Reading a nanobody's interface with the methylase UbiE

A proline in a surface loop marks this site, alongside neighbouring loops and a short stretch of strand. The target is the ubiquinone/menaquinone biosynthesis C-methylase UbiE from Thermomonosporaceae, and the binder is a 116-residue nanobody. Every structure and outcome here is a computed prediction, not a laboratory measurement.

Target sequence: MTAKATYTHGHHESVLSAHQWRTVENSAAYLIEHLRPGLSVLDVGCGPGTITAGFAGRVAPGRVVAADSAEAVLEEARRNTASLDNVEVAVADVHALDFADGAFDIVHAHQVLQHIGDPVHALREMRRVTRPGGLVAVREADFGTMIWYPEPPGMDAWLPVYYRVARGNGGEPDAGRRLVSWARAAGFTDVTASASAWCYATPEEREWWSESWGGRLIRSSVADHAVAGGHATREELQRIYEAWKEWAAAEDGWYSVTHGEIIARV

Starting nanobody: QVQLQESGGGLVQAGGSLRLSCVASGRISDDYFMVWFRQAPGKERKFVAAIKRSNTYYAESVKGRFTISRDNAKNTVHLQMNSLKPEDTAVYYCHSYKLSSGVDYWGKGTQVTVSS

Folding the sequences together gives this model.
Amino acid sequence: MTAKATYTHGHHESVLSAHQWRTVENSAAYLIEHLRPGLSVLDVGCGPGTITAGFAGRVAPGRVVAADSAEAVLEEARRNTASLDNVEVAVADVHALDFADGAFDIVHAHQVLQHIGDPVHALREMRRVTRPGGLVAVREADFGTMIWYPEPPGMDAWLPVYYRVARGNGGEPDAGRRLVSWARAAGFTDVTASASAWCYATPEEREWWSESWGGRLIRSSVADHAVAGGHATREELQRIYEAWKEWAAAEDGWYSVTHGEIIARV
Amino acid sequence: QVQLQESGGGLVQAGGSLRLSCVASGRISDDYFMVWFRQAPGKERKFVAAIKRSNTYYAESVKGRFTISRDNAKNTVHLQMNSLKPEDTAVYYCHSYKLSSGVDYWGKGTQVTVSS
């Protein structure tokens, strides 16, 4: 399978944000066999709508709702789905979905539950709006599976810093491994699990990935929280960023992160 | 509130034709999807054909044999079914939705039986 990162690679770096290059093929492959014409889909935390657009094409003429809590992101989702007859964009909060019980055949979330404090409640809401016999499909990163080579000195310190910041904010960076447990706590008894990885190896992929994380560690909110929380000094964060740049510059650089995936039947 | 009523089902020999109609009792503008589904005994409901404005959609299993059309003046959608096969035997349901409404409507279904 050709990585979608290579598809988006030919565009400017501003277009290569993590959310905009995501496709059904690289982010929801585990769900593809269940996407049939006529099914309805709710895509929770849709971001810029690039995964949503792929769902829309596969389930047409079934209804697809692209939902996110951030209005600014939804403007981009509207642009990316404007040519699709079967897509509606809506503001929604996964903790309290404003949809009827059983409204959808499939309810999907990608990298949503890892960022919230009550993923079991969110799964209960997703379960509620899914019809009996329908599917809840969730894919989440698992930061404990991140591996890379070569290993510039100091690069490995980025994960402990990120863990403390993310967990301090109520998130769970190791969400992927927890999905089955969370689904069972939410009342699902028919859960199929799988895993897949994202990989970053080309020069453009390495540069983009290092700025997404290494650059994030020296920029505003993540850096400020890490320093204010006593998890790192500015000098330590700068050293970590320099190690990321060294990794990105290595011609043999390689990085992967595994995601946990579930399909839970209502 | 909209109610959908299917008609035109029945028993037909393989290779024959039937024409199904779905009449809506409320206002249905051409920006509603009007959809035909079918459900064979013991199986899941499957998409057959749909129309919105002038755009038509067909399941691969019926392309070239079935034609969907709309009569907006009569709030009616038709499904012309030609070259019928025994595997087309099912209850056929009319379904309607409009993106902005969040509400969808289902008819009660009409039986189509294709004898071999």

Positions run sequentially along each chain, without antibody-specific numbering. Each mutant is compared with the parent sequence, the best design so far.

The binder's Y97, in CDR3, hydrogen-bonds to the backbone of target P61 and R63 and rests against R63. Is complex formation favoured or disfavoured by Y to N at position 97? Strongly disfavoured, the prediction says. No reliable pose emerges. Asparagine can hydrogen-bond, but probably lacks the reach and broad face of tyrosine.

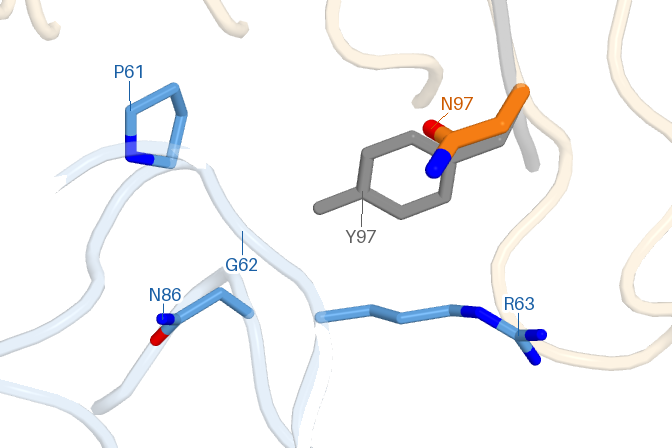
Y to N at position 97 near target P61, G62, R63 and N86, with the old side chain gray, the new one orange and target residues blue. Throughout, dashed lines are the polar contacts of just the one model drawn; the text goes by what most predictions agree on, which may be fewer bonds.

If we instead swap in Y to D at position 97, replacing the same ring beside target R63, does the binder hold on any differently? Yes, it is predicted to lose much of its hold. The model cannot place it confidently, suggesting that a charge opposite to arginine's is no substitute for the ring.

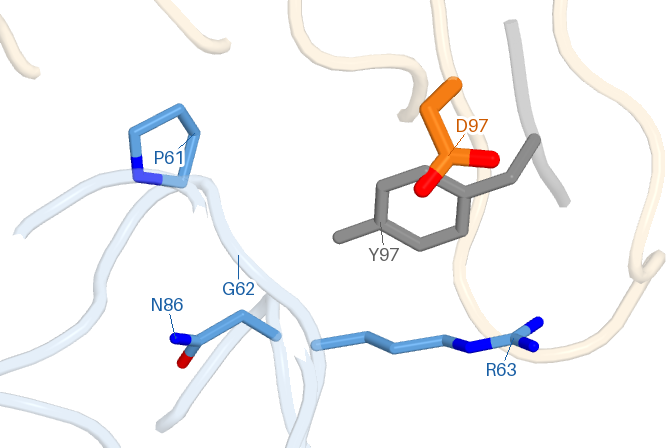
Y to D at position 97, with target P61, G62, R63 and N86.

The binder's S101, in CDR3, makes no lasting target contact. With S to H at position 101, is binding tightened or loosened? Tightened, by the look of the prediction. Histidine only grazes target R63 and E88, but binder D104 gains a salt bridge to R63, so the benefit may be indirect. H101 joins the parent sequence.

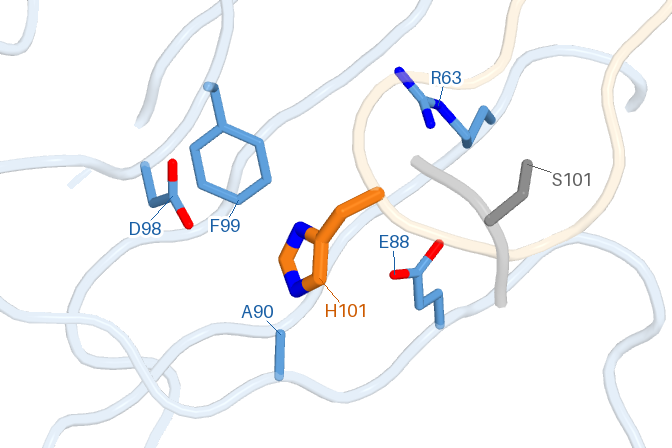
S to H at position 101, with the old binder laid onto the new pose and target R63, E88, A90, D98 and F99 drawn.

Binder Y97 now hydrogen-bonds to the target's P61 backbone and still leans on R63. Is Y to E at position 97 tolerated without loss of affinity? No, predicted affinity falls sharply, with no dependable pose. Glutamate reaches farther than aspartate, but presumably cannot donate the hydrogen bond a backbone carbonyl needs.

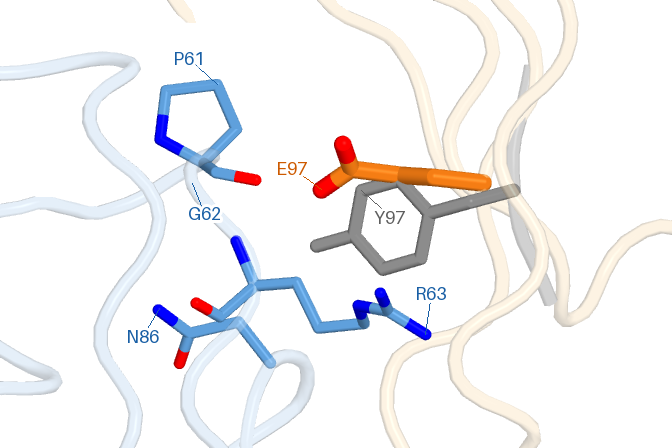
Y to E at position 97, laid onto the earlier design's pose, with target P61, G62, R63 and N86.

Does binding survive Y to R at position 97, which replaces that same partner of target P61 and R63? No, modelled binding weakens greatly, and the pose is uncertain. Arginine is long and donates hydrogen bonds, but may be repelled by R63.

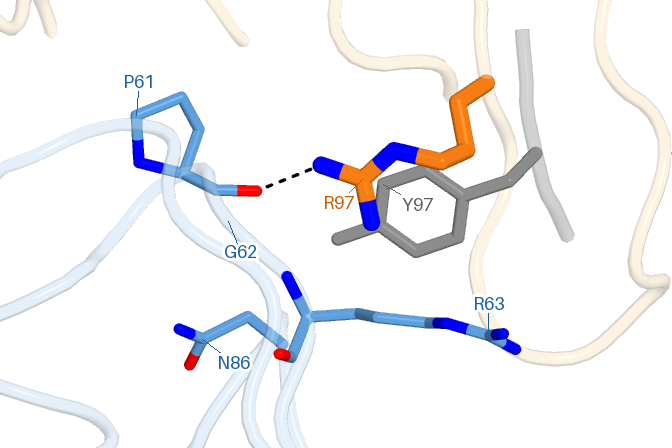
Y to R at position 97, with target P61, G62, R63 and N86.

In CDR1, the binder's F33 lies against target P61, D85 and N86. Could F to M at position 33 cost the binder some grip? No, the predicted grip tightens. Methionine keeps only the P61 contact. A flexible, nonpolar chain may fit the proline without crowding the polar D85 and N86. M33 is carried forward.

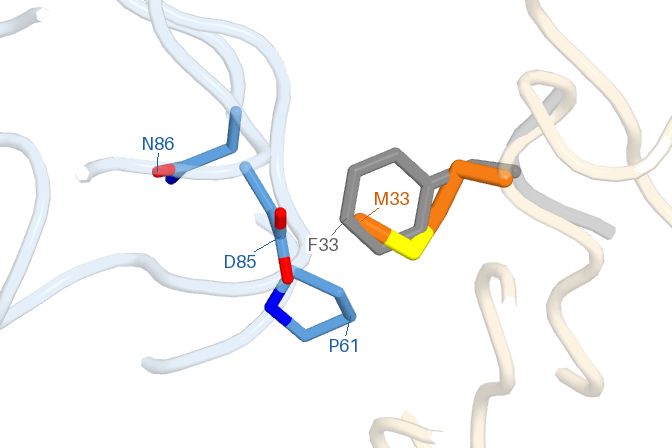
F to M at position 33, with target P61, D85 and N86.

The binder's L99, in CDR3, nestles against target R63, N86, V87 and E88. Is complex formation favoured or disfavoured by L to F at position 99? Heavily disfavoured, according to the model. Phenylalanine keeps the last three contacts but trades R63 for D85, while binder K52 stops packing against D85. The ring is probably too bulky for this spot.

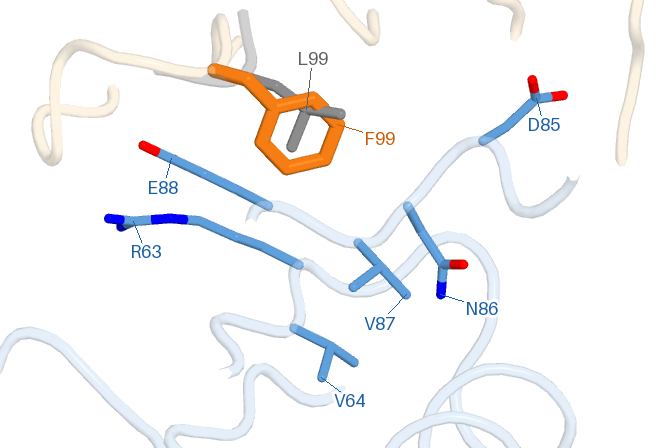
L to F at position 99, with target R63, V64, D85, N86, V87 and E88.

If we swap in L to R at position 99, replacing that leucine between target R63 and the strand, does the binder hold on any differently? Yes, its predicted hold weakens. Arginine reaches elsewhere, hydrogen-bonding to the backbone of target T81, A82 and V87 and touching A82. Binder K52 gains a salt bridge to target D85, binder Y97 meets target N86, and binder G102's backbone bonds to target R63. These gains apparently cannot repay the loss of leucine's packing and of binder S100's backbone bond to target E88.

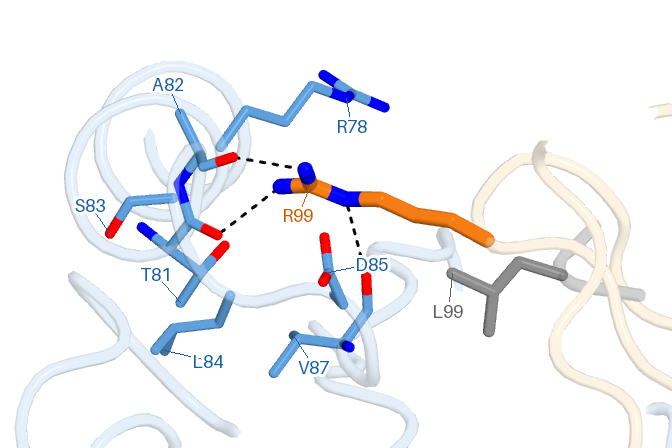
L to R at position 99, with target R78, T81, A82, S83, L84, D85 and V87.

The binder's S100, in CDR3, meets the target through that backbone hydrogen bond to E88. With S to Y at position 100, is binding tightened or loosened? Tightened, as modelled. Tyrosine keeps the bond, lies across target E88 and V89, and hydrogen-bonds to the V89 backbone. It likely helps by covering strand surface beyond serine's reach. Y100 enters the parent sequence.

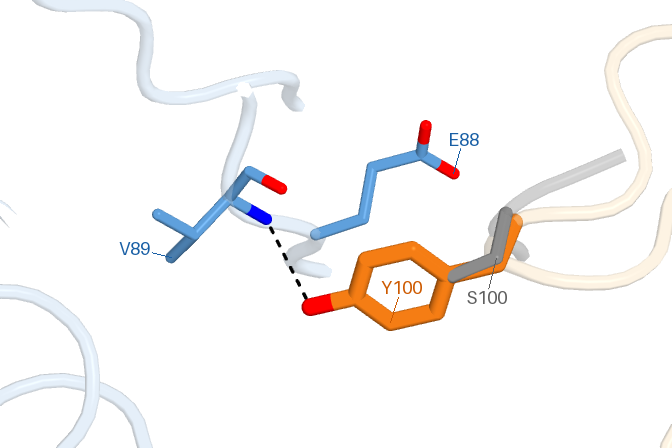
S to Y at position 100, with target E88 and V89.

The binder's G102, also in CDR3, has no persistent target contact. Is G to A at position 102 tolerated without loss of affinity? Yes, predicted affinity is about unchanged. Alanine finds no steady partner either, and binder L99 loses contact with target R63 at little apparent cost. The parent sequence keeps glycine.

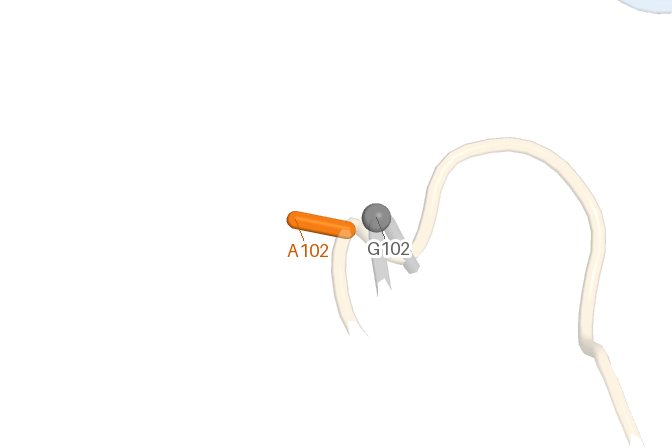
G to A at position 102, with no target residue close enough to draw.

In the current parent sequence, Y97 touches target G62 as well as R63 and still bonds to the P61 backbone. Does binding survive Y to R at position 97 in this setting? No, it is predicted to weaken drastically, with no credible pose. The gains at other positions seem unable to compensate for the missing tyrosine.

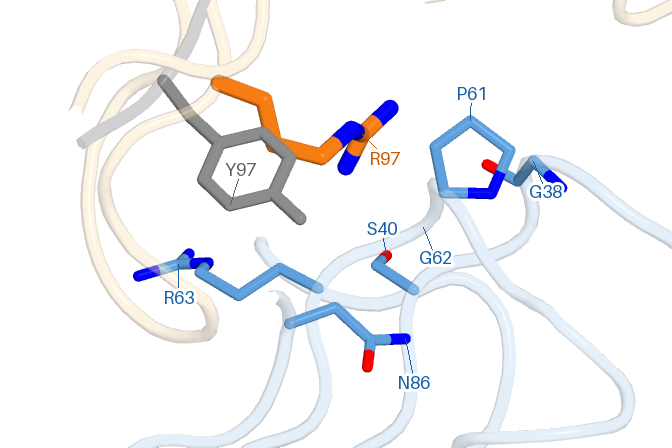
Y to R at position 97, laid onto the earlier design's pose, with target G38, S40, P61, G62, R63 and N86.

In CDR2, the binder's N55 hydrogen-bonds to target D85. Could N to K at position 55 cost the binder some grip? No, the computed grip stays much as before. Lysine forms a salt bridge with D85, perhaps worth no more than the bond it replaces once competition from water is counted. Asparagine stays.

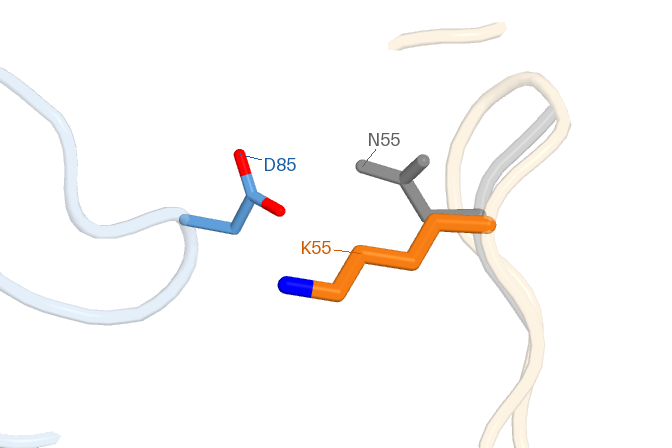
N to K at position 55, with target D85.

With binder Y97 still set against target P61, G62 and R63, is complex formation favoured or disfavoured by Y to E at position 97 in this parent sequence? Markedly disfavoured in the prediction, which yields no trustworthy pose. Attraction to R63 again seems a poor exchange for the ring and its hydroxyl.

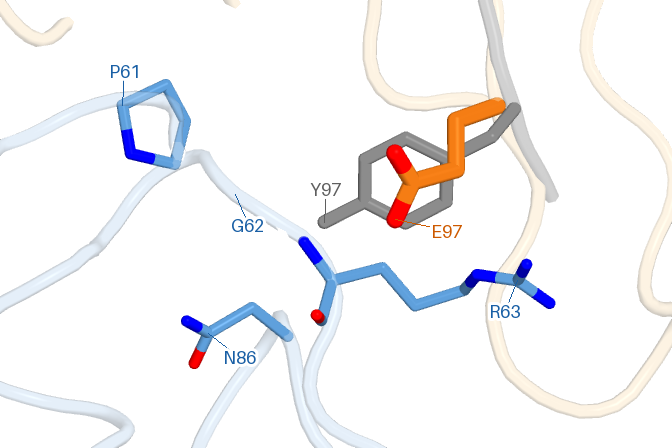
Y to E at position 97, laid onto the earlier design's pose, with target P61, G62, R63 and N86.

The binder's M33 rests on target P61. If we swap in M to Y at position 33, does the binder hold on any differently? Yes, its modelled hold is far weaker. Without a convincing pose, no contacts explain the drop. Since phenylalanine also trails methionine, rings may fit awkwardly here, and a hydroxyl could worsen the crowding.

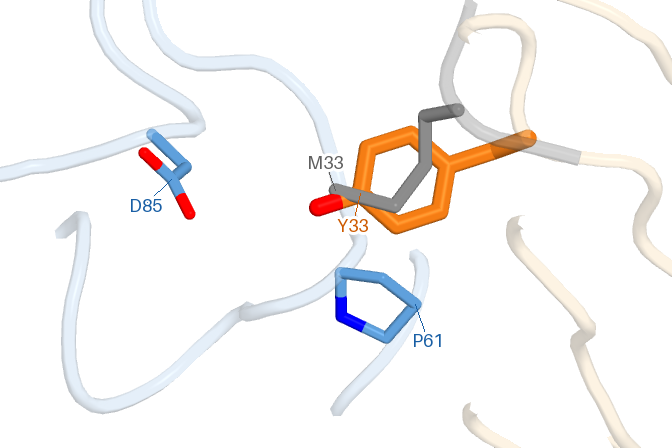
M to Y at position 33, with target P61 and D85.

The best design carries M33, Y100 and H101. It is predicted to bind far better than the starting nanobody, with a confidently modelled interface.

Final nanobody: QVQLQESGGGLVQAGGSLRLSCVASGRISDDYMMVWFRQAPGKERKFVAAIKRSNTYYAESVKGRFTISRDNAKNTVHLQMNSLKPEDTAVYYCHSYKLYHGVDYWGKGTQVTVSS

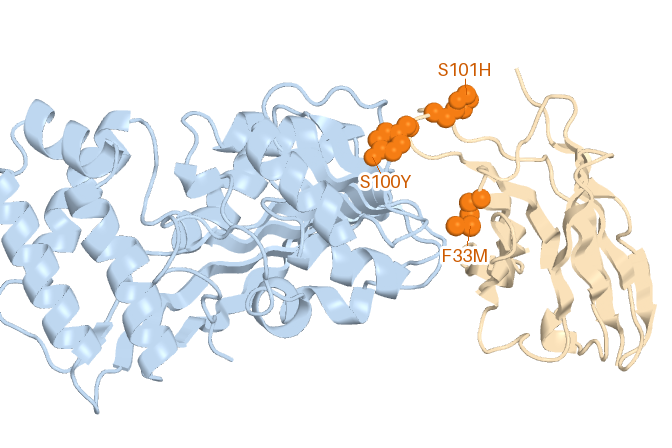
The whole final complex, with the target pale blue, the binder pale orange and side chains that differ from the start as orange spheres.

The predictions favour a binder that surrounds target P61 with nonpolar surface, here from M33, V35, F47, A50 and Y57. In CDR3, they favour tyrosine at 97 to bond with the P61 backbone and lie against target R63, compact leucine at 99 beside the strand, and tyrosine at 100 along target E88 and V89. Histidine at 101 helps, perhaps indirectly. Target D85 takes polar partners at binder positions 52, 55 and 57, with asparagine or lysine serving about equally at 55. Framework contacts, untested by substitution, place binder F37 and F47 on target G38 and pair binder E44 with target R36. The predictions argue against short polar or charged replacements at 97, phenylalanine or arginine at 99, and aromatic rings, especially tyrosine, at 33.